# Mutating a minibinder against a bacterial acylphosphatase

The surface covered by the binder on this bacterial acylphosphatase comprised part of a helix, a loop and the strand that follows it. It mixed small hydrophobic side chains with lysines, glutamates, glutamines and a tyrosine.

Target sequence: MHIARYFLISGRVQGVGYRYFAMRAANHYQLSGYVRNLISGQVEIIVEGQREAIEGFKKELAAGPYHAQVVQLEEKVLEISGRYQGFRIDY

Starting minibinder, 69 residues: MKRKELKKLKRKLRKKLKKKGKYFVTVTKDDDPNPYILYRVDNKTREPKKIGEFDEKSLRKFIKKYLKQ

The two are predicted to dock like this:
């Protein structure tokens, strides 16, 4: 089933390679969307793709890269937009 | 509502796991009867382990039980 999700990641997640980690994971799971840093210090992610792939991606986000320390991952349901071609880092 | 108690329990759990070289991640889902997923992450291996899915009541019970050990 093709779905869309919003993730908001809190913790020590900026300046630790989190965005590149997320992009690699999204490409592995063939997900489209974006990742960006927020002024708050959080990381924001939108993905669209297969439900099972997003479940695997979410598990990867919870761990993060070596120097990250994820504290919380908020997940919200979105309606599919279909507007993302591939997955990119949005500055 | 018991949200203050849950926040305090999460803080205690965080301190206990930190002493063991681990930390937890809470995933919060909207529109779900069990909105909390708890992952435990080992600082060395970075491997996340899903502990379970909980509502607020069952998450409080789980954390209290864990803190007693």
């Amino acid at each position: 089933m093709h779905i869309a999700r919003y993730f908001l990641i809190s913790g020590r997640v900026q300046g630790v390679g989190y965005r590149y980690f997320a992009m690699r994971a999204a490409n592995h799971y063939q997900l489209s969307g974006y990742v960006r840093n927020l002024i708050s210090g959080q990381v924001e992610i939108i993905v669209e793709g297969q439900r099972e792939a997003i479940e695997g991606f979410k598990k990867e986000l919870a761990a993060g890269p070596y120097h990250a320390q994820v504290v919380q991952l908020e997940e919200k349901v979105l309606e599919i937009s279909g507007r993302y071609q591939g997955f990119r880092i949005d500055y | 509502m018991k949200r203050k108690e849950l926040k305090k329990l999460k803080r205690k759990l965080r301190k206990k796991l930190k002493k063991k070289g681990k930390y937890f991640v809470t995933v919060t889902k909207d529109d779900d009867p069990n909105p909390y997923i708890l992952y435990r992450v080992d600082n060395k291996t970075r491997e996340p382990k899903k502990i379970g899915e909980f509502d607020e009541k069952s998450l409080r019970k789980f954390i209290k039980k864990y803190l007693k050990q």

Every structure and binding outcome described here was computed, and none was measured experimentally. Each variant was built on the incumbent, the best design up to that point, and compared with it. Mutations were carried forward only when a variant became the new incumbent. All mutations were in the binder, and target residues are identified as such.

## The first and third strands and an intervening loop

For V25->M + R46->F, the model expected binding to fall. The mutations placed a longer hydrophobic side chain in the first strand and exchanged a positive charge in the third for an aromatic ring. Neither design was placed reliably on the target, so contacts could not explain the decline.

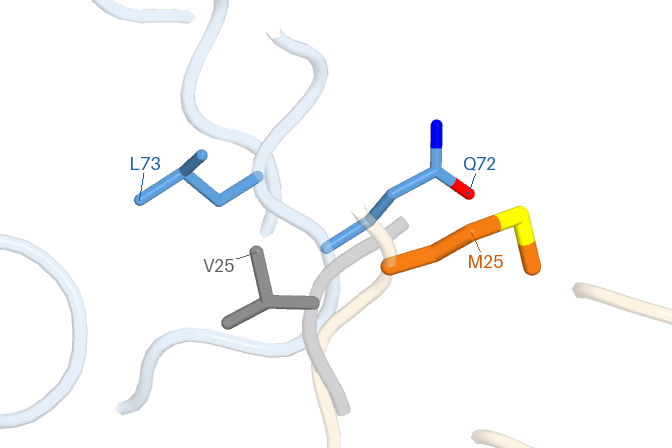
V25->M near target Q72 and L73, with the old binder laid onto the new pose, the old side chain in gray, the new one in orange and target residues in blue. These views use one predicted model apiece and draw its polar contacts as dashes; some don't hold up in repeat predictions, and the text doesn't count them.

With R14->K + D30->S, the binder was predicted to bind about equally well. The first mutation kept a positive charge in the first helix, and the second removed a negative charge from a loop. The binding mode remained uncertain, and the starting design was retained.

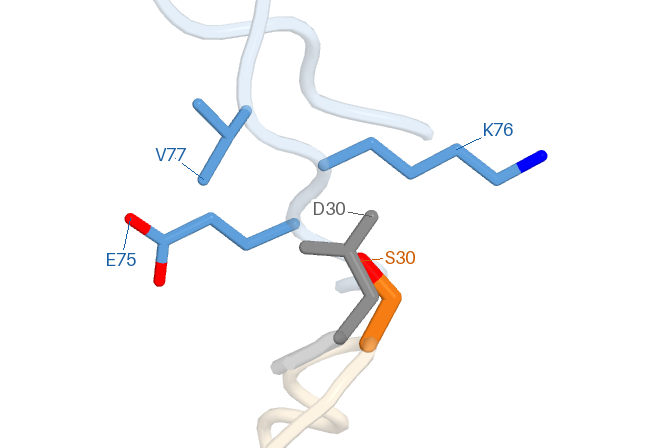
D30->S with target E75, K76 and V77.

Predicted affinity for the T26->H + R46->Y variant went down. Polar aromatic side chains entered the first and third strands, but there was still no dependable pose from which to infer a cause.

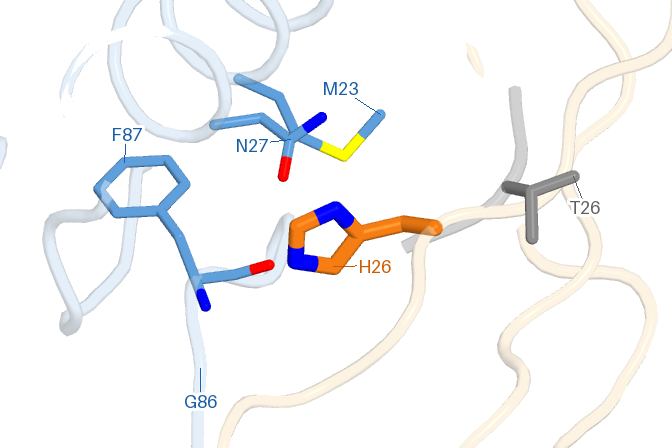
T26->H with target M23, N27, G86 and F87, the old binder superimposed on the new pose.

For T26->I + R46->K, the model expected binding to rise sharply, and the variant became the incumbent. A well-defined complex emerged. The backbone of I26 hydrogen-bonded to the backbone of target V71 and L73, as neighboring strands do in a sheet. K46 lay against target Y66 and hydrogen-bonded to the backbone of target A68. Isoleucine favors strand geometry, and lysine can rest its hydrocarbon stem on a ring while its amine reaches a carbonyl, so either mutation or both could have contributed.

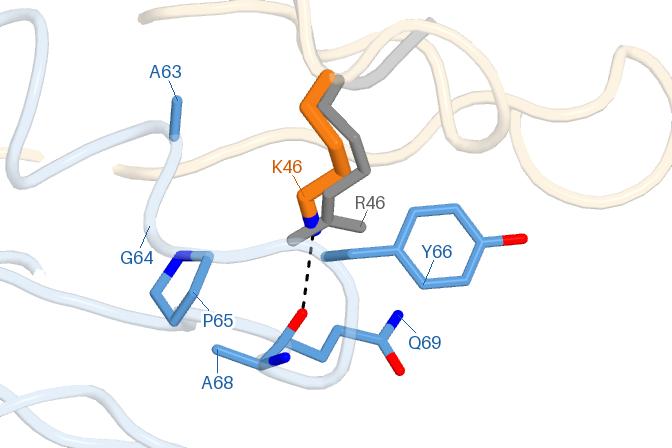
R46->K with target A63, G64, P65, Y66, A68 and Q69.

## The paired strands and the target loop

With F24->K + D30->E + K44->Q + K46->R, the binder was predicted to bind far more weakly, and its pose became uncertain. In the incumbent, F24 had only grazed target V70 and V71, as loop residue K44 had target Y66. D30 had been more involved, lying against target K76 and hydrogen-bonding to the backbone of target E75 and V77. Disturbing D30, or the hold of K46 on the target loop, therefore seemed the likelier cause.

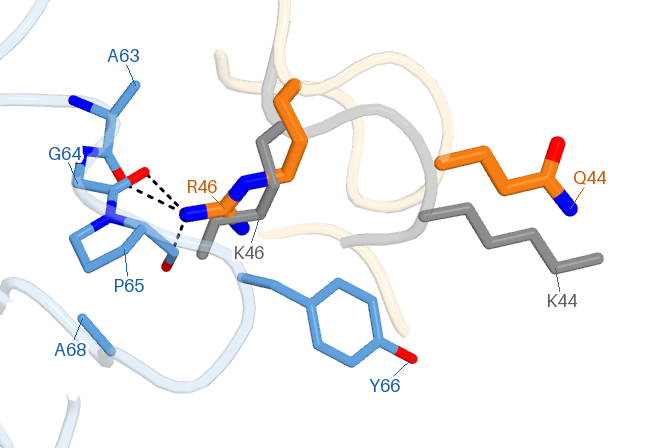
K46->R and K44->Q with target A63, G64, P65, Y66 and A68.

Predicted affinity for the V25->F + I26->T variant dropped steeply, and no reliable complex remained. V25 had fitted against target A62 and V70, where the helix and strand meet, and phenylalanine may have been too large there. Threonine also reversed the earlier mutation at a strand-pairing position, so the two effects could not be separated.

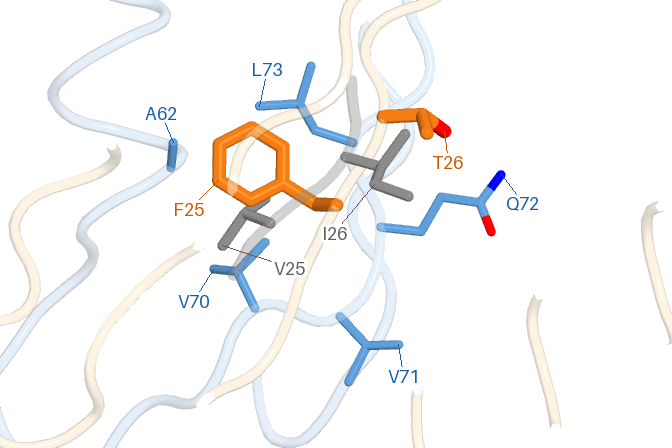
V25->F and I26->T with target A62, V70, V71, Q72 and L73.

For K7->R + Y23->F + T28->V + D30->A, the model expected binding to fall. Helix position 7 made no consistent contact with either side chain. In the first strand, Y23 had rested on target Q69, whereas F23 only skimmed that area. V28 kept the backbone pairing with target L73 and E75 and added packing against target Q72 and E74, while K46 gained hydrogen bonds to the backbone of target P65 and Y66. However, A30 lacked the hydrogen bonds of D30, binder K29 left target E75, and binder Y39 left target K59 and A62. These losses apparently outweighed the gains.

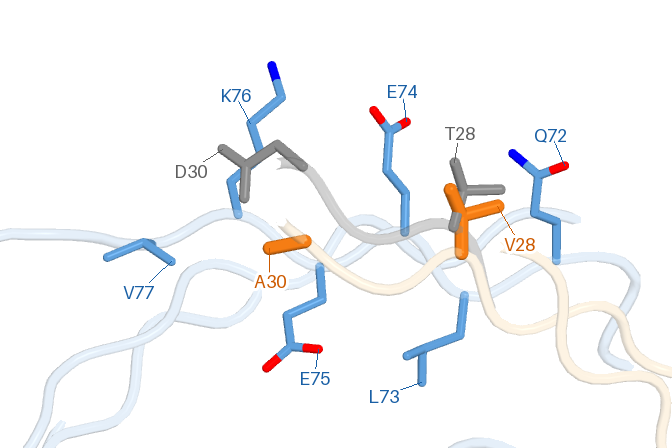
T28->V and D30->A with the target strand from Q72 to V77.

With K7->R + V25->A + D30->K + P48->A, the binder was predicted to bind much worse, and it could no longer be placed with confidence. Position 7 had been outside the interface, but the alanines trimmed side chains that had touched the target, V25 at target A62 and V70 and third-strand P48 at target K59 and A63. D30->K also reversed a charge beside target K76. Lost packing and repulsion were both plausible causes.

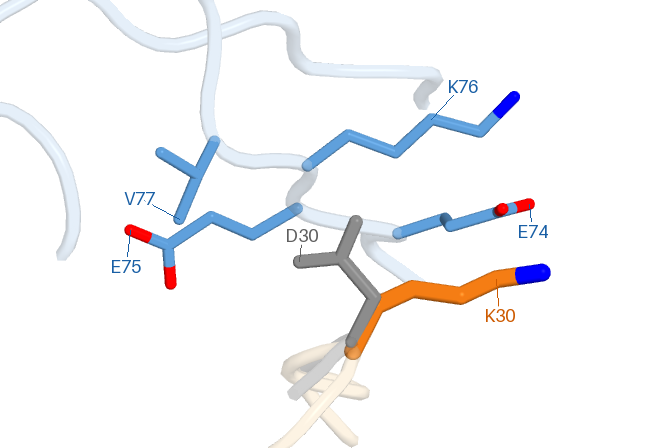
D30->K with target E74, E75, K76 and V77.

Predicted affinity for the T28->M + K46->Q variant went down sharply, and the pose was again unresolved. Methionine lacks the beta-branching that may have helped T28 pair with target L73 and E75. Glutamine is shorter than lysine and uncharged, perhaps a poorer match for target Y66 and the backbone of target A68.

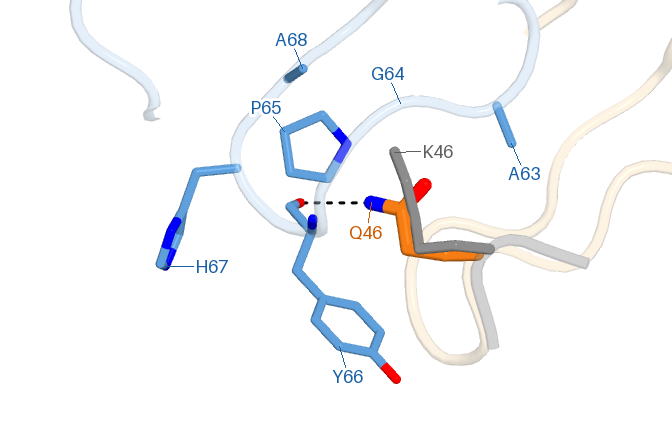
K46->Q with target A63, G64, P65, Y66, H67 and A68.

For I26->V + D30->P, the model expected binding to weaken. V26 preserved the pairing with target V71 and L73. P30 lay against target E75 and V77 without the former hydrogen bonds, consistent with proline having neither a backbone NH nor a polar side chain. Binder K29 and Y39 again lost their packing, suggesting a disturbance beyond the mutated sites.

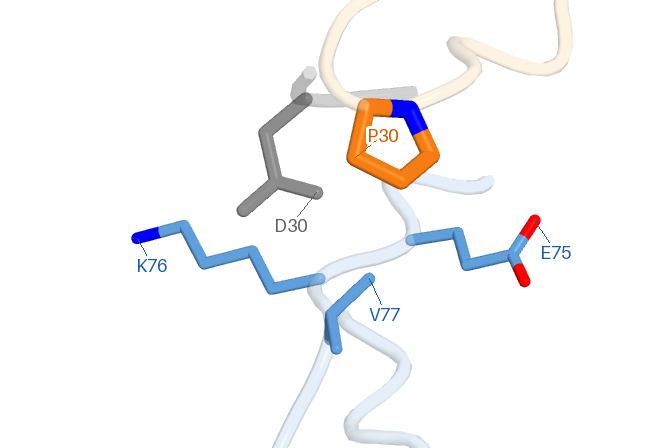
D30->P with target E75, K76 and V77.

## The binder's sheet against the target helix and strand

With F24->A + K29->M + N43->K + P48->A, the binder was predicted to bind better, and the variant became the incumbent. A24 still only brushed target V70 and V71, and M29 lay against target E75 as lysine had. Loop residue K43 added a glancing contact with target Q69 to the one with target Y66. A48 kept target K59 but released target A63, while binder K46 gained hydrogen bonds to the backbone of target A63 and P65. Removing the proline may have let nearby K46 settle more closely, although no variant isolated that mutation.

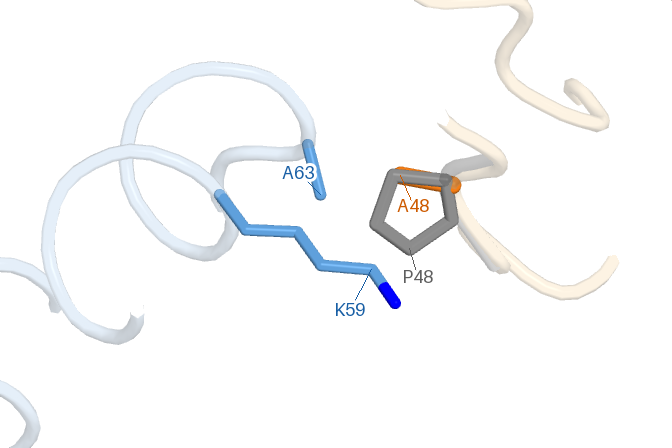
P48->A with target K59 and A63.

Predicted affinity for the V27->D + T28->D variant fell heavily, leaving no trustworthy pose. V27 had packed against target K58 and L73, and T28 had paired with the target strand. Aspartate is a poor strand former and is costly to bury beside leucine, which probably outweighed any attraction to target K58.

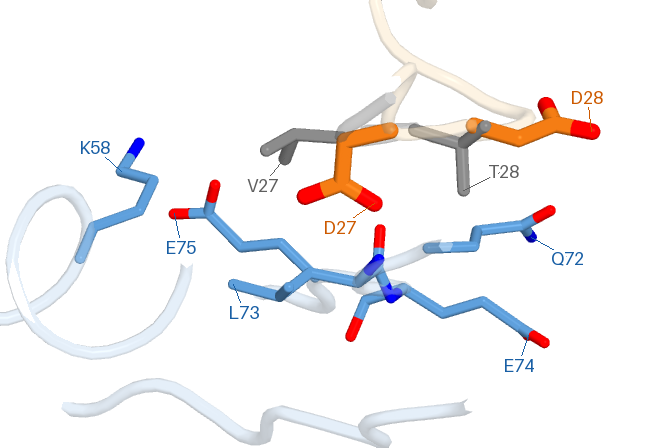
V27->D and T28->D with target K58, Q72, L73, E74 and E75, the variant laid onto the earlier design's pose.

For I26->F + Y39->F, the model expected binding to rise, and both mutations passed into a new incumbent. F26 made the same backbone bonds to target V71 and L73, and second-strand F39 still rested on target K59 and A62. The unchanged contacts did not explain the gain, though a ring without a hydroxyl might better suit an alanine and the stem of a lysine.

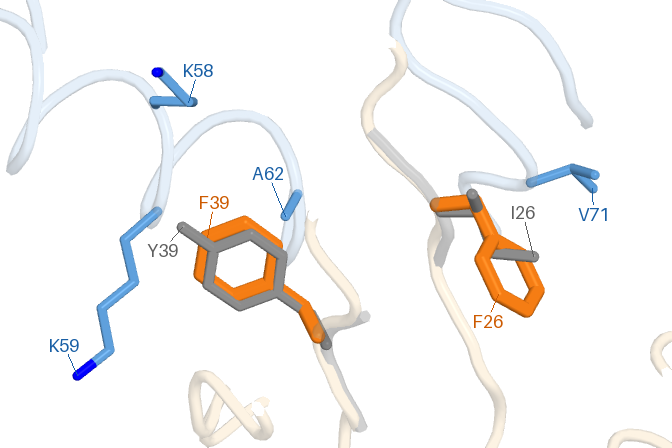
I26->F and Y39->F with target K58, K59, A62 and V71.

## The first strand, its flanking loop and the binder helix

With Y23->F + F26->I, the binder was predicted to bind less well. F23 kept the contact with target Q69 and added target V70, while I26 retained the backbone pairing, so no lost contact accounted for the decline. Both variants containing F23 had fared worse, but a preference for phenylalanine at position 26 fitted this result equally well.

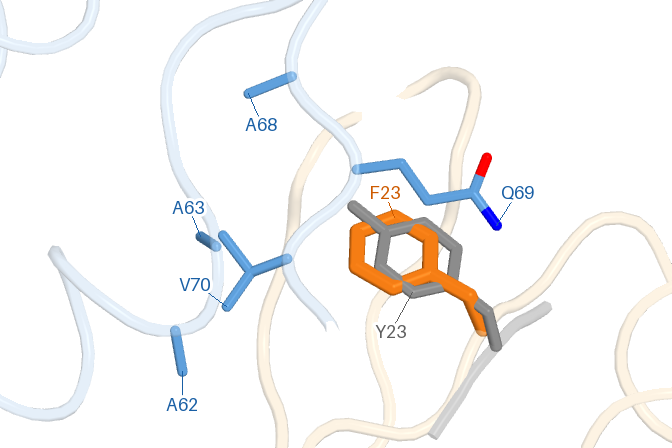
Y23->F with target A62, A63, A68, Q69 and V70.

Predicted affinity for the K2->Y + V25->A variant went down by a large margin. Helix position 2 had no stable contact with the target before or after. A25 still reached target V70 but no longer met target A62, suggesting that the smaller side chain left a gap against the target helix.

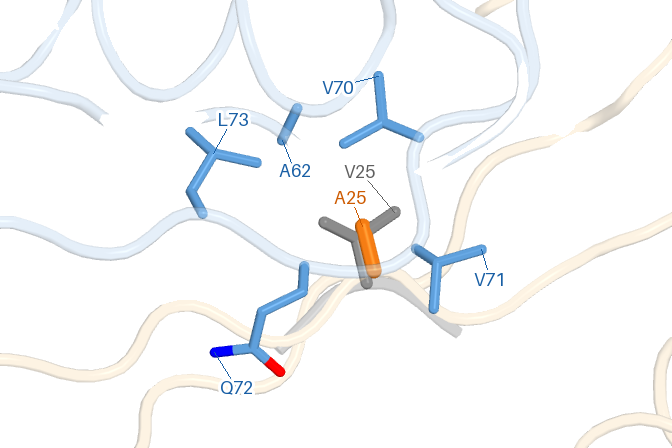
V25->A with target A62, V70, V71, Q72 and L73.

For T28->V + M29->N, the model expected binding to strengthen, and the variant replaced the incumbent. Valine kept the branched shape of threonine and the pairing with target L73 and E75, and added packing against target Q72. N29 lay against target E75 like its predecessors, although binder D30 lost its backbone bond to that residue. The added packing may have helped. If so, the earlier decline of a variant containing V28 reflected its accompanying mutations or its different background.

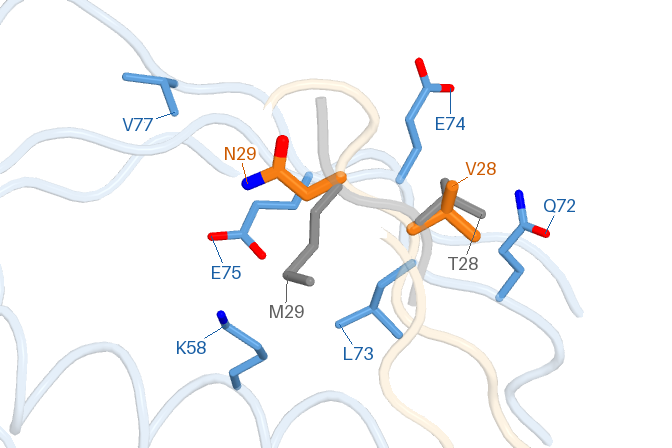
T28->V and M29->N with target K58, Q72, L73, E74, E75 and V77.

With K2->Y + R3->K, the binder was predicted to bind about as well as before, and the incumbent stood. Neither helix position engaged the target consistently in either design. The apparent tolerance of K2->Y pointed to V25->A as the source of the large loss when those two were combined.

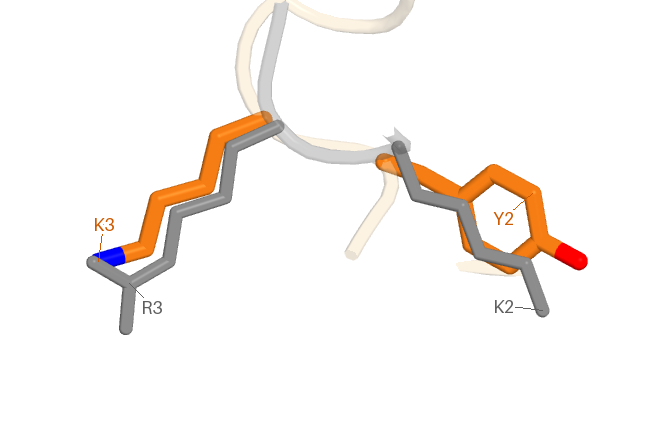
K2->Y and R3->K, with no target residue near enough to be drawn.

## The interface as a whole

The best design overall was the incumbent established by T28->V + M29->N. It had a confidently modelled interface and was predicted to bind far better than the start, from which it differed by F24->A + T26->F + T28->V + K29->N + Y39->F + N43->K + R46->K + P48->A.

Final sequence: MKRKELKKLKRKLRKKLKKKGKYAVFVVNDDDPNPYILFRVDKKTKEAKKIGEFDEKSLRKFIKKYLKQ

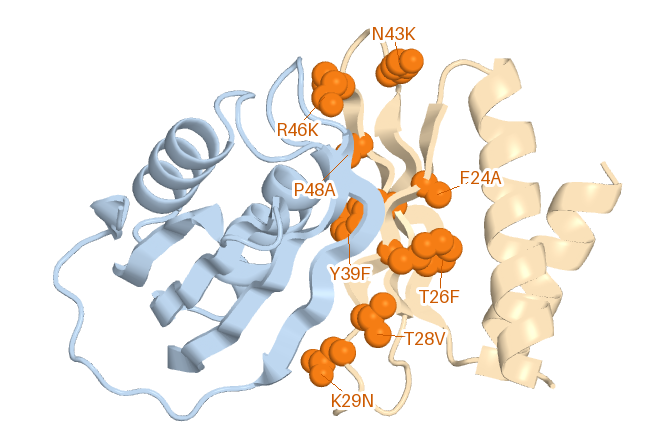
The whole final complex, with the target in pale blue, the binder in pale orange and side chains that differ from the start as orange spheres.

The predictions favored a binder that extended the target's sheet, pairing the backbone of positions 26 and 28 with target V71, L73 and E75. Hydrophobic strand formers suited this segment, with phenylalanine or isoleucine at 26 and valine at 28, where threonine also supported pairing. Binder V25 packed against target A62 and V70, and binder V27 against target K58 and L73, each bridging the target's helix and strand.

At the target loop, the predictions favored lysine at binder position 46, lying along target Y66 and hydrogen-bonding to the backbone of target A63, P65 and A68. Nonpolar binder residues F39, V41 and A48 covered the target helix, and binder Y23 rested on target Q69. Position 29 kept its contact with target E75 as lysine, methionine or asparagine.

The predictions argued against larger or smaller replacements for V25, aspartates in the paired strand, substitution of K46 and removal of the Y23 hydroxyl. Once a defined pose existed, every variant that replaced D30 also fared worse. Because mutations always came in groups, these preferences were inferred, but together they favored a snug, hydrophobic pairing strand flanked by a loop aspartate, with a lysine reaching into the target loop.